The target is a DAGKc domain-containing protein from Alphaproteobacteria, possibly a single domain of it. The site combines an exposed strand edge, nonpolar side chains and several acidic residues.

Target sequence: MIAPSVLDEILVFVNAQGGSADVVPKLREQWASIHFTHCFEDELCLEKPVREGDTANVYVVDGSEHCMKITSDPDFATGVLIAELSE

The starting binder is an 88-residue minibinder: SIPMARLLEHRRNMRILERIAQKILKRRPNAIIKVSSPEPNRFSISIKDGGEVRLVKFDRKRFDRYAKSAQAAADDILDNGGGYDYDQ

Modelled complex:
């Protein structure tokens, strides 16, 4: 479970730091209990993010050992995917 | 030259990813699959099937194993989740 207020804080942080892969280690320092990863937005199949940022979109994921499922429901999410905008 | 060699390598990598996608489609014929190599040593397969979306992201080491058999790669992805590379 990832609270909506935490997603808002993550969005503010990513907007300030930029949406490149370099943001992931910084995010982990701030929210050590959340699994963070990075991709480029165009790697995804037309999915709706939970937050839209200036240089990246934010998705929530089920961070199971064998499968990363992109979900729209933060109540069942254990991880966050930062999807960098290429434009 | 070096730019041509990089183009040929990219095209080879994409063909391998596309073969894996074809094997996934054989087992999941209604899936929507996107294969990507946004950087020379980064690869991904996005699978949308039955309202579920998965992203399988892997490095050169996993790619080289998958290149040995597209069927084995597809089976690993579908049966074992393919593993997700967490930046731990």
């Amino acid at each position: 479970m990832i609270a909506p207020s935490v997603l808002d804080e993550i969005l503010v942080f990513v907007n300030a730091q930029g949406g490149s892969a370099d943001v992931v280690p910084k995010l982990r320092e701030q929210w050590a209990s959340i699994h963070f990863t990075h991709c480029f937005e165009d790697e995804l199949c037309l999915e709706k993010p939970v937050r839209e940022g200036d240089t990246a979109n934010v998705y929530v994921v089920d961070g199971s050992e064998h499968c990363m499922k992109i979900t729209s429901d933060p109540d069942f999410a254990t991880g966050v995917l930062i999807a960098e905008l290429s434009e | 030259s070096i730019p041509m060699a990089r183009l040929l390598e990219h095209r080879r990598n994409m063909r391998i990813l596309e073969r894996i996608a074809q094997k996934i489609l054989k087992r999941r014929p209604n899936a929507i699959i996107k294969v990507s190599s946004p950087e020379p040593n980064r690869f991904s397969i996005s699978i949308k099937d039955g309202g579920e979306v998965r992203l399988v992201k892997f490095d050169r080491k996993r790619f080289d194993r998958y290149a040995k058999s597209a069927q084995a790669a597809a089976d690993d992805i579908l049966d074992n989740g393919g593993g997700y590379d967490y930046d731990q």

All structures and binding outcomes here are computed predictions, not assay results.

At the start, V53 and L55 in the binder's third strand pair through their backbones with target I70 and M68. Binder R42, K48 and E52 form salt bridges with target E43, E47 and K69, respectively. Each round mutates the current lead, initially this design.

## Round 1: E39L/S46F

E39L/S46F seems to enhance predicted affinity greatly. In the binder's second strand, S46 only grazes the target, whereas F46 lies against target L44, C45 and E47. Loop residue 39 touches target F40 both before and after. The ring probably fills underused space, though the mutations are not tested separately. Both carry forward.

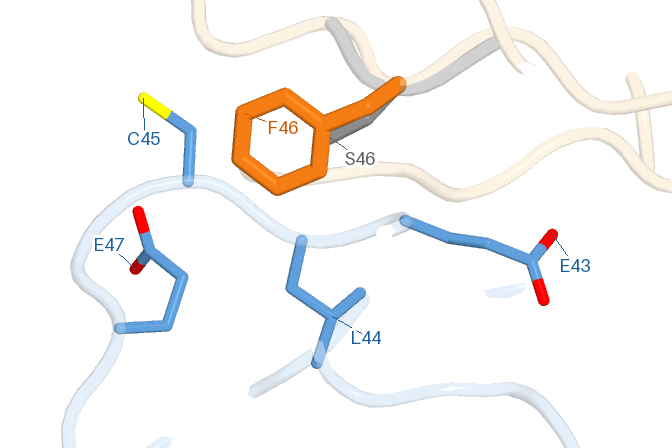
S46F beside target E43, L44, C45 and E47, with the old side chain gray, the new one orange and the target's residues blue. These views use one predicted model apiece and draw its polar contacts as dashes; only those that persist from model to model count as bonds in the text.

## Round 2: F46Q/E52D

Here F46Q/E52D is examined, and modelled binding is diminished. Binder Q46 still touches target L44 and hydrogen-bonds to the C45 backbone, but loses E47. In the third strand, the shorter D52 keeps the salt bridge to target K69 without packing against it. Either loss of contact could be responsible. Neither mutation is kept.

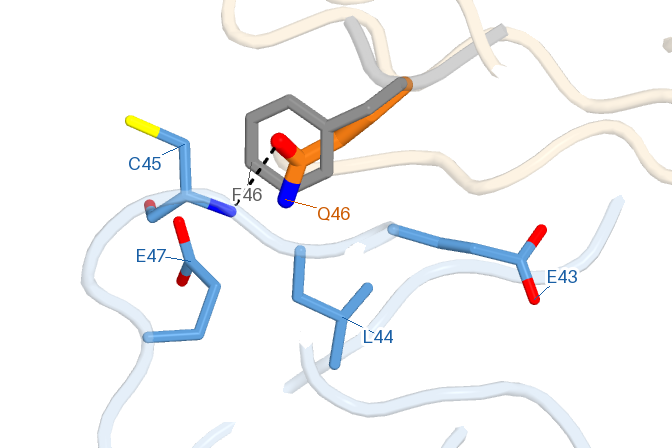
F46Q with target E43, L44, C45 and E47.

## Round 3: K57L

K57L may render the binder more potent than the current lead, by prediction. This third-strand position gives up hydrogen bonds to target T37 and the H38 backbone while staying against M68. Leucine plausibly suits the methionine better and avoids the cost of stripping water from a charge. It joins the lead.

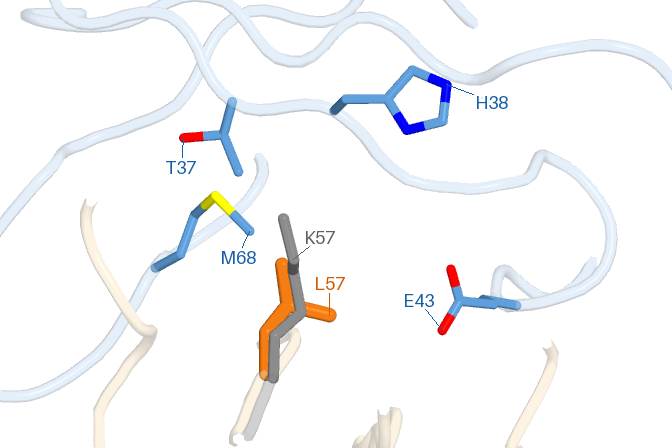
K57L with target T37, H38, E43 and M68.

## Round 4: K48R/Y84R

With K48R/Y84R, the binder's computed hold is essentially unchanged. R48, in the second strand, preserves the salt bridge to target E47 and adds a hydrogen bond to the C45 backbone. Binder loop residue 84 goes from brushing target G63 and S64 to having no stable contact. The lead stays as it is.

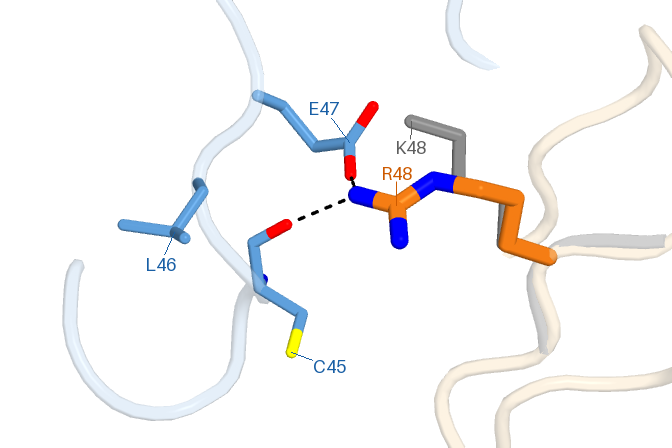
K48R with target C45, L46 and E47.

## Round 5: Y84F

Y84F and the current lead are about equivalent in predicted binding. Without its hydroxyl, the ring skims target E65 and H66 instead of G63 and S64. This binder position appears too peripheral to matter much, and tyrosine remains.

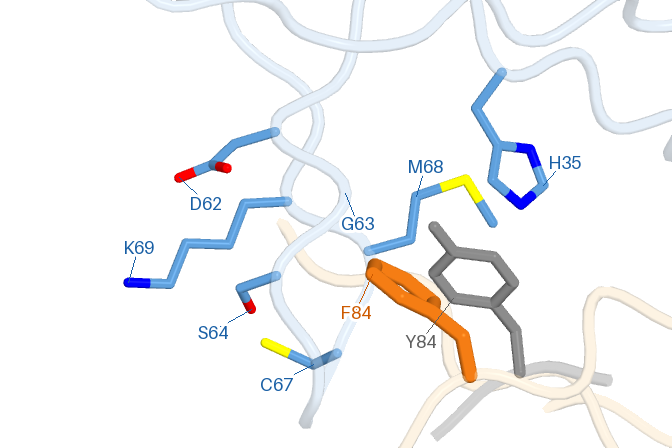
Y84F with target H35, D62, G63, S64, C67, M68 and K69.

## Round 6: R54Y/G81I

Expected affinity after R54Y/G81I is improved. In the third strand, Y54 keeps arginine's contact with target C67 and also reaches K69. In the binder's third helix, I81 rests on C67, which glycine scarcely reaches. Covering the cysteine and removing a positive charge near the lysine could both help, but their contributions are not separated. Both mutations are adopted.

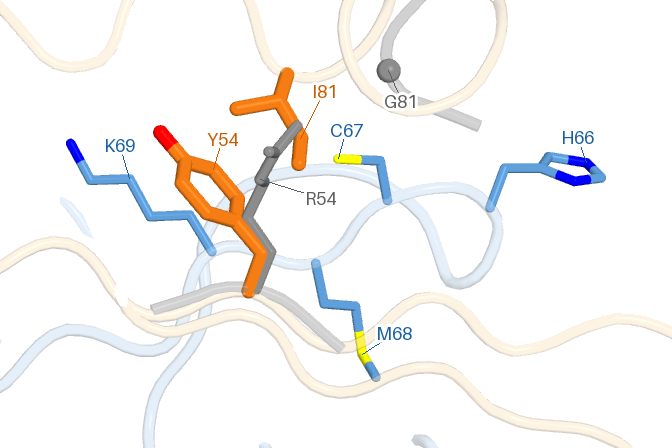
R54Y and G81I with target H66, C67, M68 and K69.

## Round 7: S44R

S44R seems to diminish predicted affinity sharply. The binder's second-strand serine hydrogen-bonds to target E43. Arginine forms a salt bridge there and bonds to the target's H38 backbone. However, binder R42 loses its own bridge to E43, and binder L39 leaves target F40. The long side chain probably crowds out its neighbors, and serine stays.

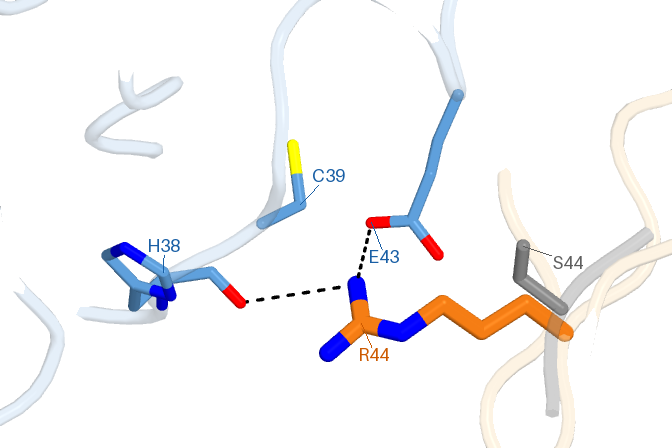
S44R with target H38, C39 and E43.

## Round 8: K34I

Here K34I is examined, and computed binding is largely unaffected. This first-strand position loses its hydrogen bond to the backbone of target D42 but stays against C45. That bond looks dispensable, although small contact changes elsewhere may compensate. The lead keeps lysine.

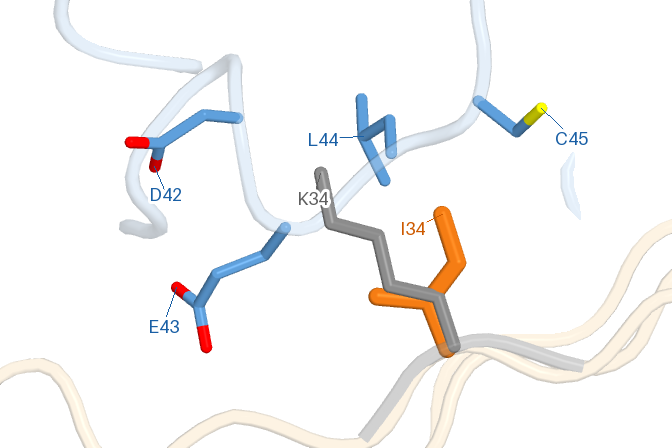
K34I with target D42, E43, L44 and C45.

## Round 9: S36E/S44Q

S36E/S44Q may render the binder far less potent than the current lead in the model. E36, in the first strand, puts a negative charge near target E43, which serine only brushed. Binder Q44 trades the hydrogen bond to E43 for bonds to target T37 and the H38 backbone. The binder shifts, pulling its P38 off target F40. Repulsion and added bulk are both plausible causes, and the pair is dropped.

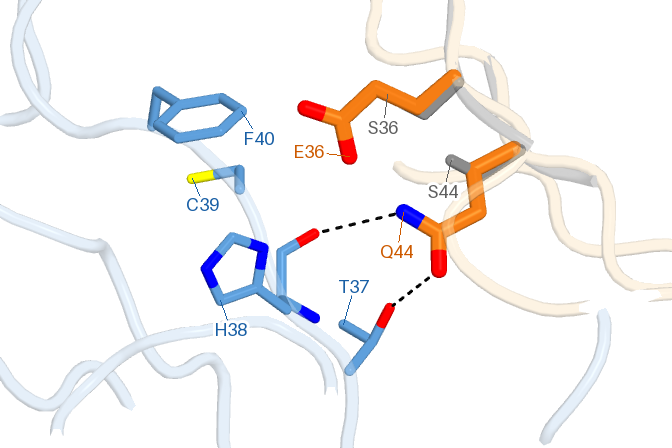
S36E and S44Q with target T37, H38, C39 and F40, the old binder laid onto the new pose.

## Round 10: I81F

With I81F, the predicted hold on the target is about the same. Either side chain at this binder helix position sits against target C67, so the larger ring finds no new partner. Isoleucine remains.

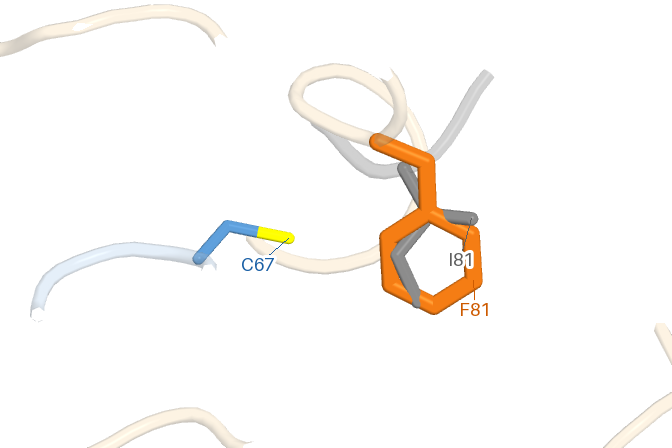
I81F with target C67.

## Round 11: P38N/I81L

Compared with the current lead, P38N/I81L is weaker in modelled binding. Binder N38 retains the loop's contacts with target F40 and E43 and adds hydrogen bonds to D42 and E43. Leucine at binder position 81 hardly reaches target C67. Losing proline's rigidity or the cover over the cysteine may outweigh the new bonds. Neither mutation is kept.

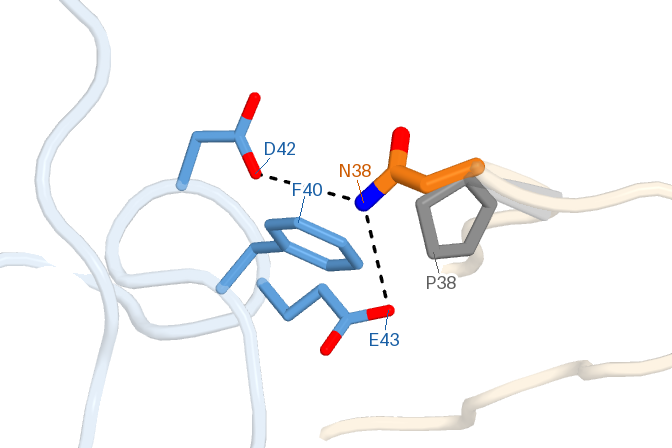
P38N with target F40, D42 and E43.

## Round 12: R42L/L57V

Expected affinity after R42L/L57V is reduced. Leucine at binder loop position 42 loses the salt bridge to target E43 and finds no lasting replacement. The shorter binder V57 no longer reaches target M68, and its backbone bond moves from target E65 to H66. Either change could explain the decline, and the lead stands.

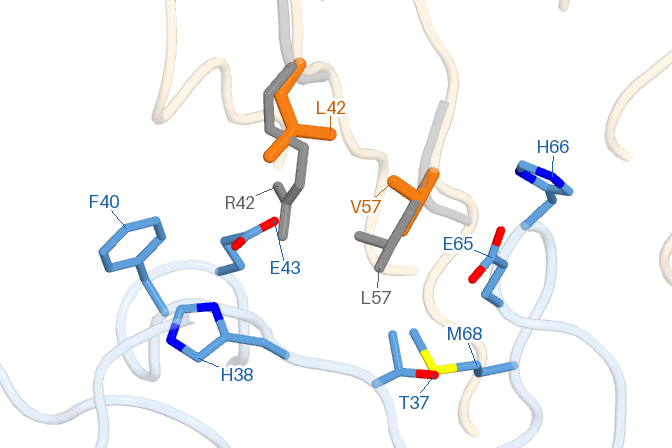
L57V and R42L with target T37, H38, F40, E43, E65, H66 and M68.

## Round 13: R42N/L55Y

R42N/L55Y seems to diminish computed affinity greatly. Binder N42 also loses the bridge to target E43. In the third strand, Y55 keeps leucine's contacts with target C39, L44 and M68, extends to target L81 and hydrogen-bonds to E43. A bulky, polar-tipped ring may fit this mostly nonpolar patch poorly, though the lost bridge confounds that reading. Both are discarded.

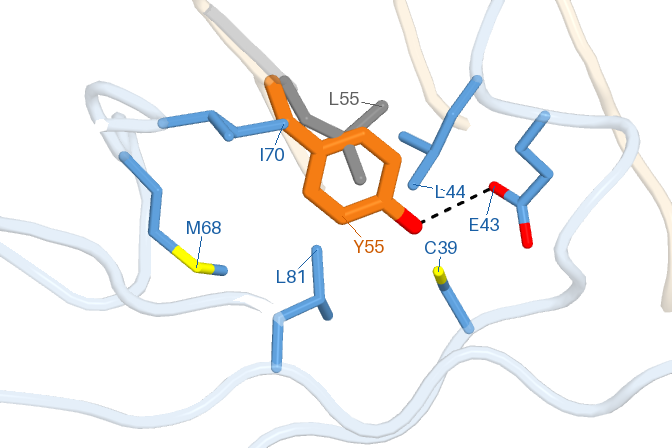
L55Y with target C39, E43, L44, M68, I70 and L81.

## Round 14: L39R

Here L39R is examined, and predicted binding is essentially unaffected. Arginine lies against target F40, as leucine and glutamate did. This binder position appears tolerant, which suggests, without proving, that S46F supplied most of the gain in round 1. Leucine stays.

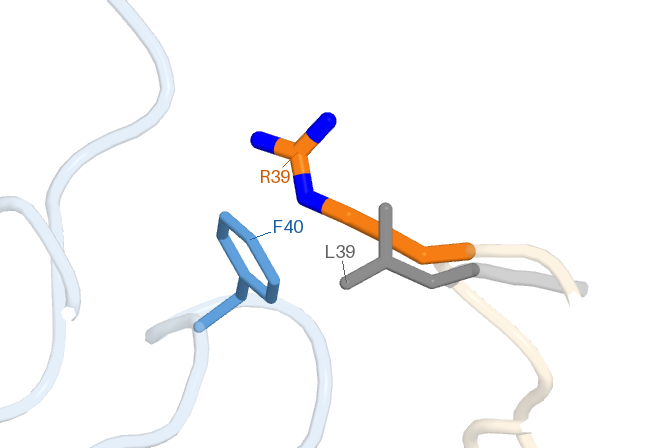
L39R with target F40.

## Round 15: R42Y/N80Q

R42Y/N80Q may leave the binder about as potent as the current lead, by prediction. Binder Y42 replaces the salt bridge with a hydrogen bond to target E43 and lies against E43 and F40. In the third helix, Q80 moves from asparagine's faint contact onto target C67, while binder I81 loses it. These exchanges may cancel out. The lead is retained.

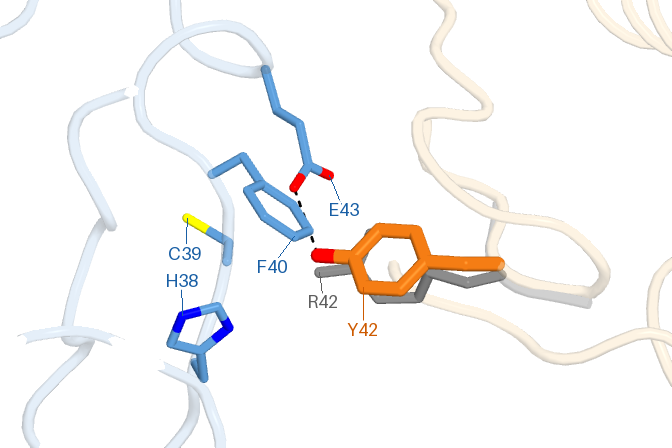
R42Y with target H38, C39, F40 and E43.

## Round 16: P38R/L55Y

With P38R/L55Y, the modelled hold loosens greatly. Binder R38 keeps proline's contacts and adds a salt bridge to target D42. Binder Y55 again extends to target E43 and L81, while binder L57 loses target M68. Both pairs containing L55Y fare much worse, so the tyrosine is the likely cause, although it is never tested alone. Neither mutation carries forward.

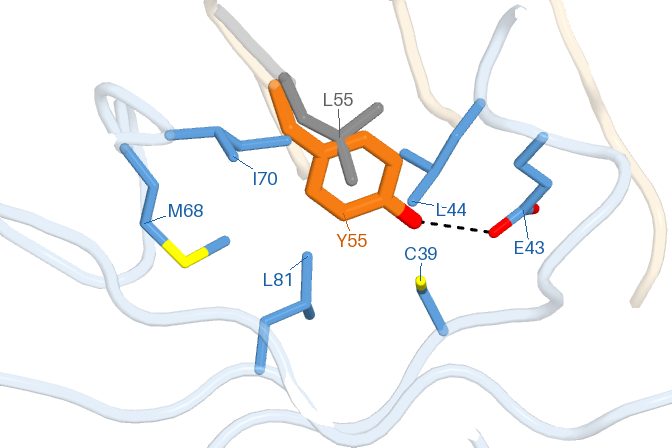
L55Y with target C39, E43, L44, M68, I70 and L81.

## Round 17: L57I

L57I and the current lead are roughly equivalent in predicted binding. Isoleucine preserves both the backbone bond to target E65 and the side-chain contact with M68, which valine could not reach. Leucine remains.

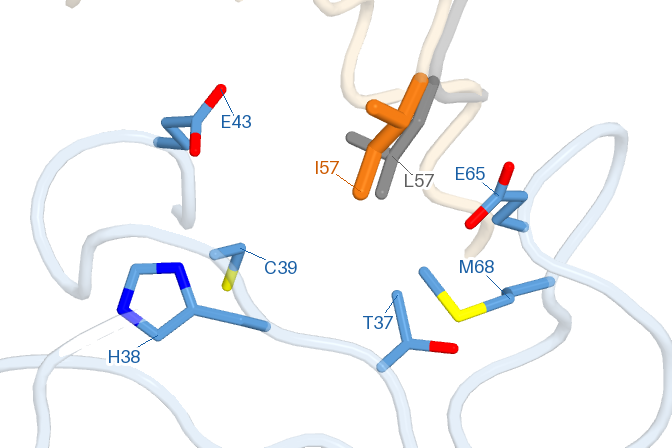
L57I with target T37, H38, C39, E43, E65 and M68.

## What the target wants

The best design comes from round 6 and carries E39L/S46F/R54Y/K57L/G81I. It is predicted to bind far better than the start, with a confidently modelled interface.

Final sequence: SIPMARLLEHRRNMRILERIAQKILKRRPNAIIKVSSPLPNRFSIFIKDGGEVYLVLFDRKRFDRYAKSAQAAADDILDNIGGYDYDQ

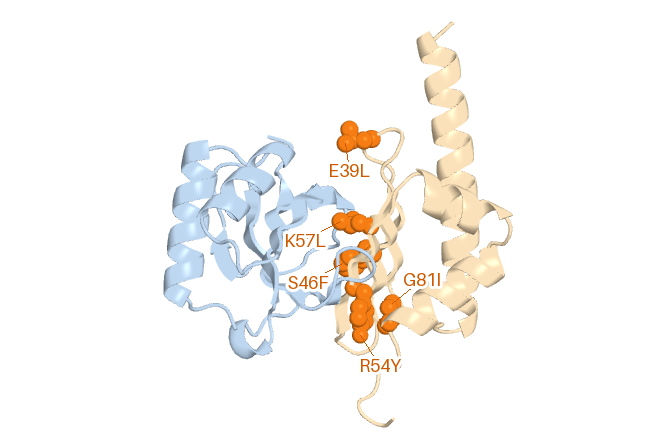
The final complex, with the target pale blue, the binder pale orange and side chains that differ from the start as orange spheres.

The predictions favor a binder strand whose residues 53, 55 and 57 pair with the backbone of target I70, M68 and E65. Leucine suits binder position 55, and leucine or isoleucine at 57 reaches target M68. The favored design also lays phenylalanine 46 over target L44, C45 and E47, and covers target C67 with tyrosine 54 and isoleucine 81, where phenylalanine serves equally well.

Around this core, the predictions favor a small serine at binder position 44 and a residue at 42 that engages target E43, such as arginine or perhaps tyrosine. Binder P38 stays against target F40, while a positive charge at 48 and glutamate at 52 complement target E47 and K69. Binder positions 34, 39 and 84 tolerate the changes tried.

The predictions argue against long side chains at binder position 44 and, with less certainty because they come in pairs, tyrosine at 55, an acid at 36 and replacing proline 38. Extra hydrogen bonds or salt bridges do not reliably improve modelled binding, especially when they displace existing contacts.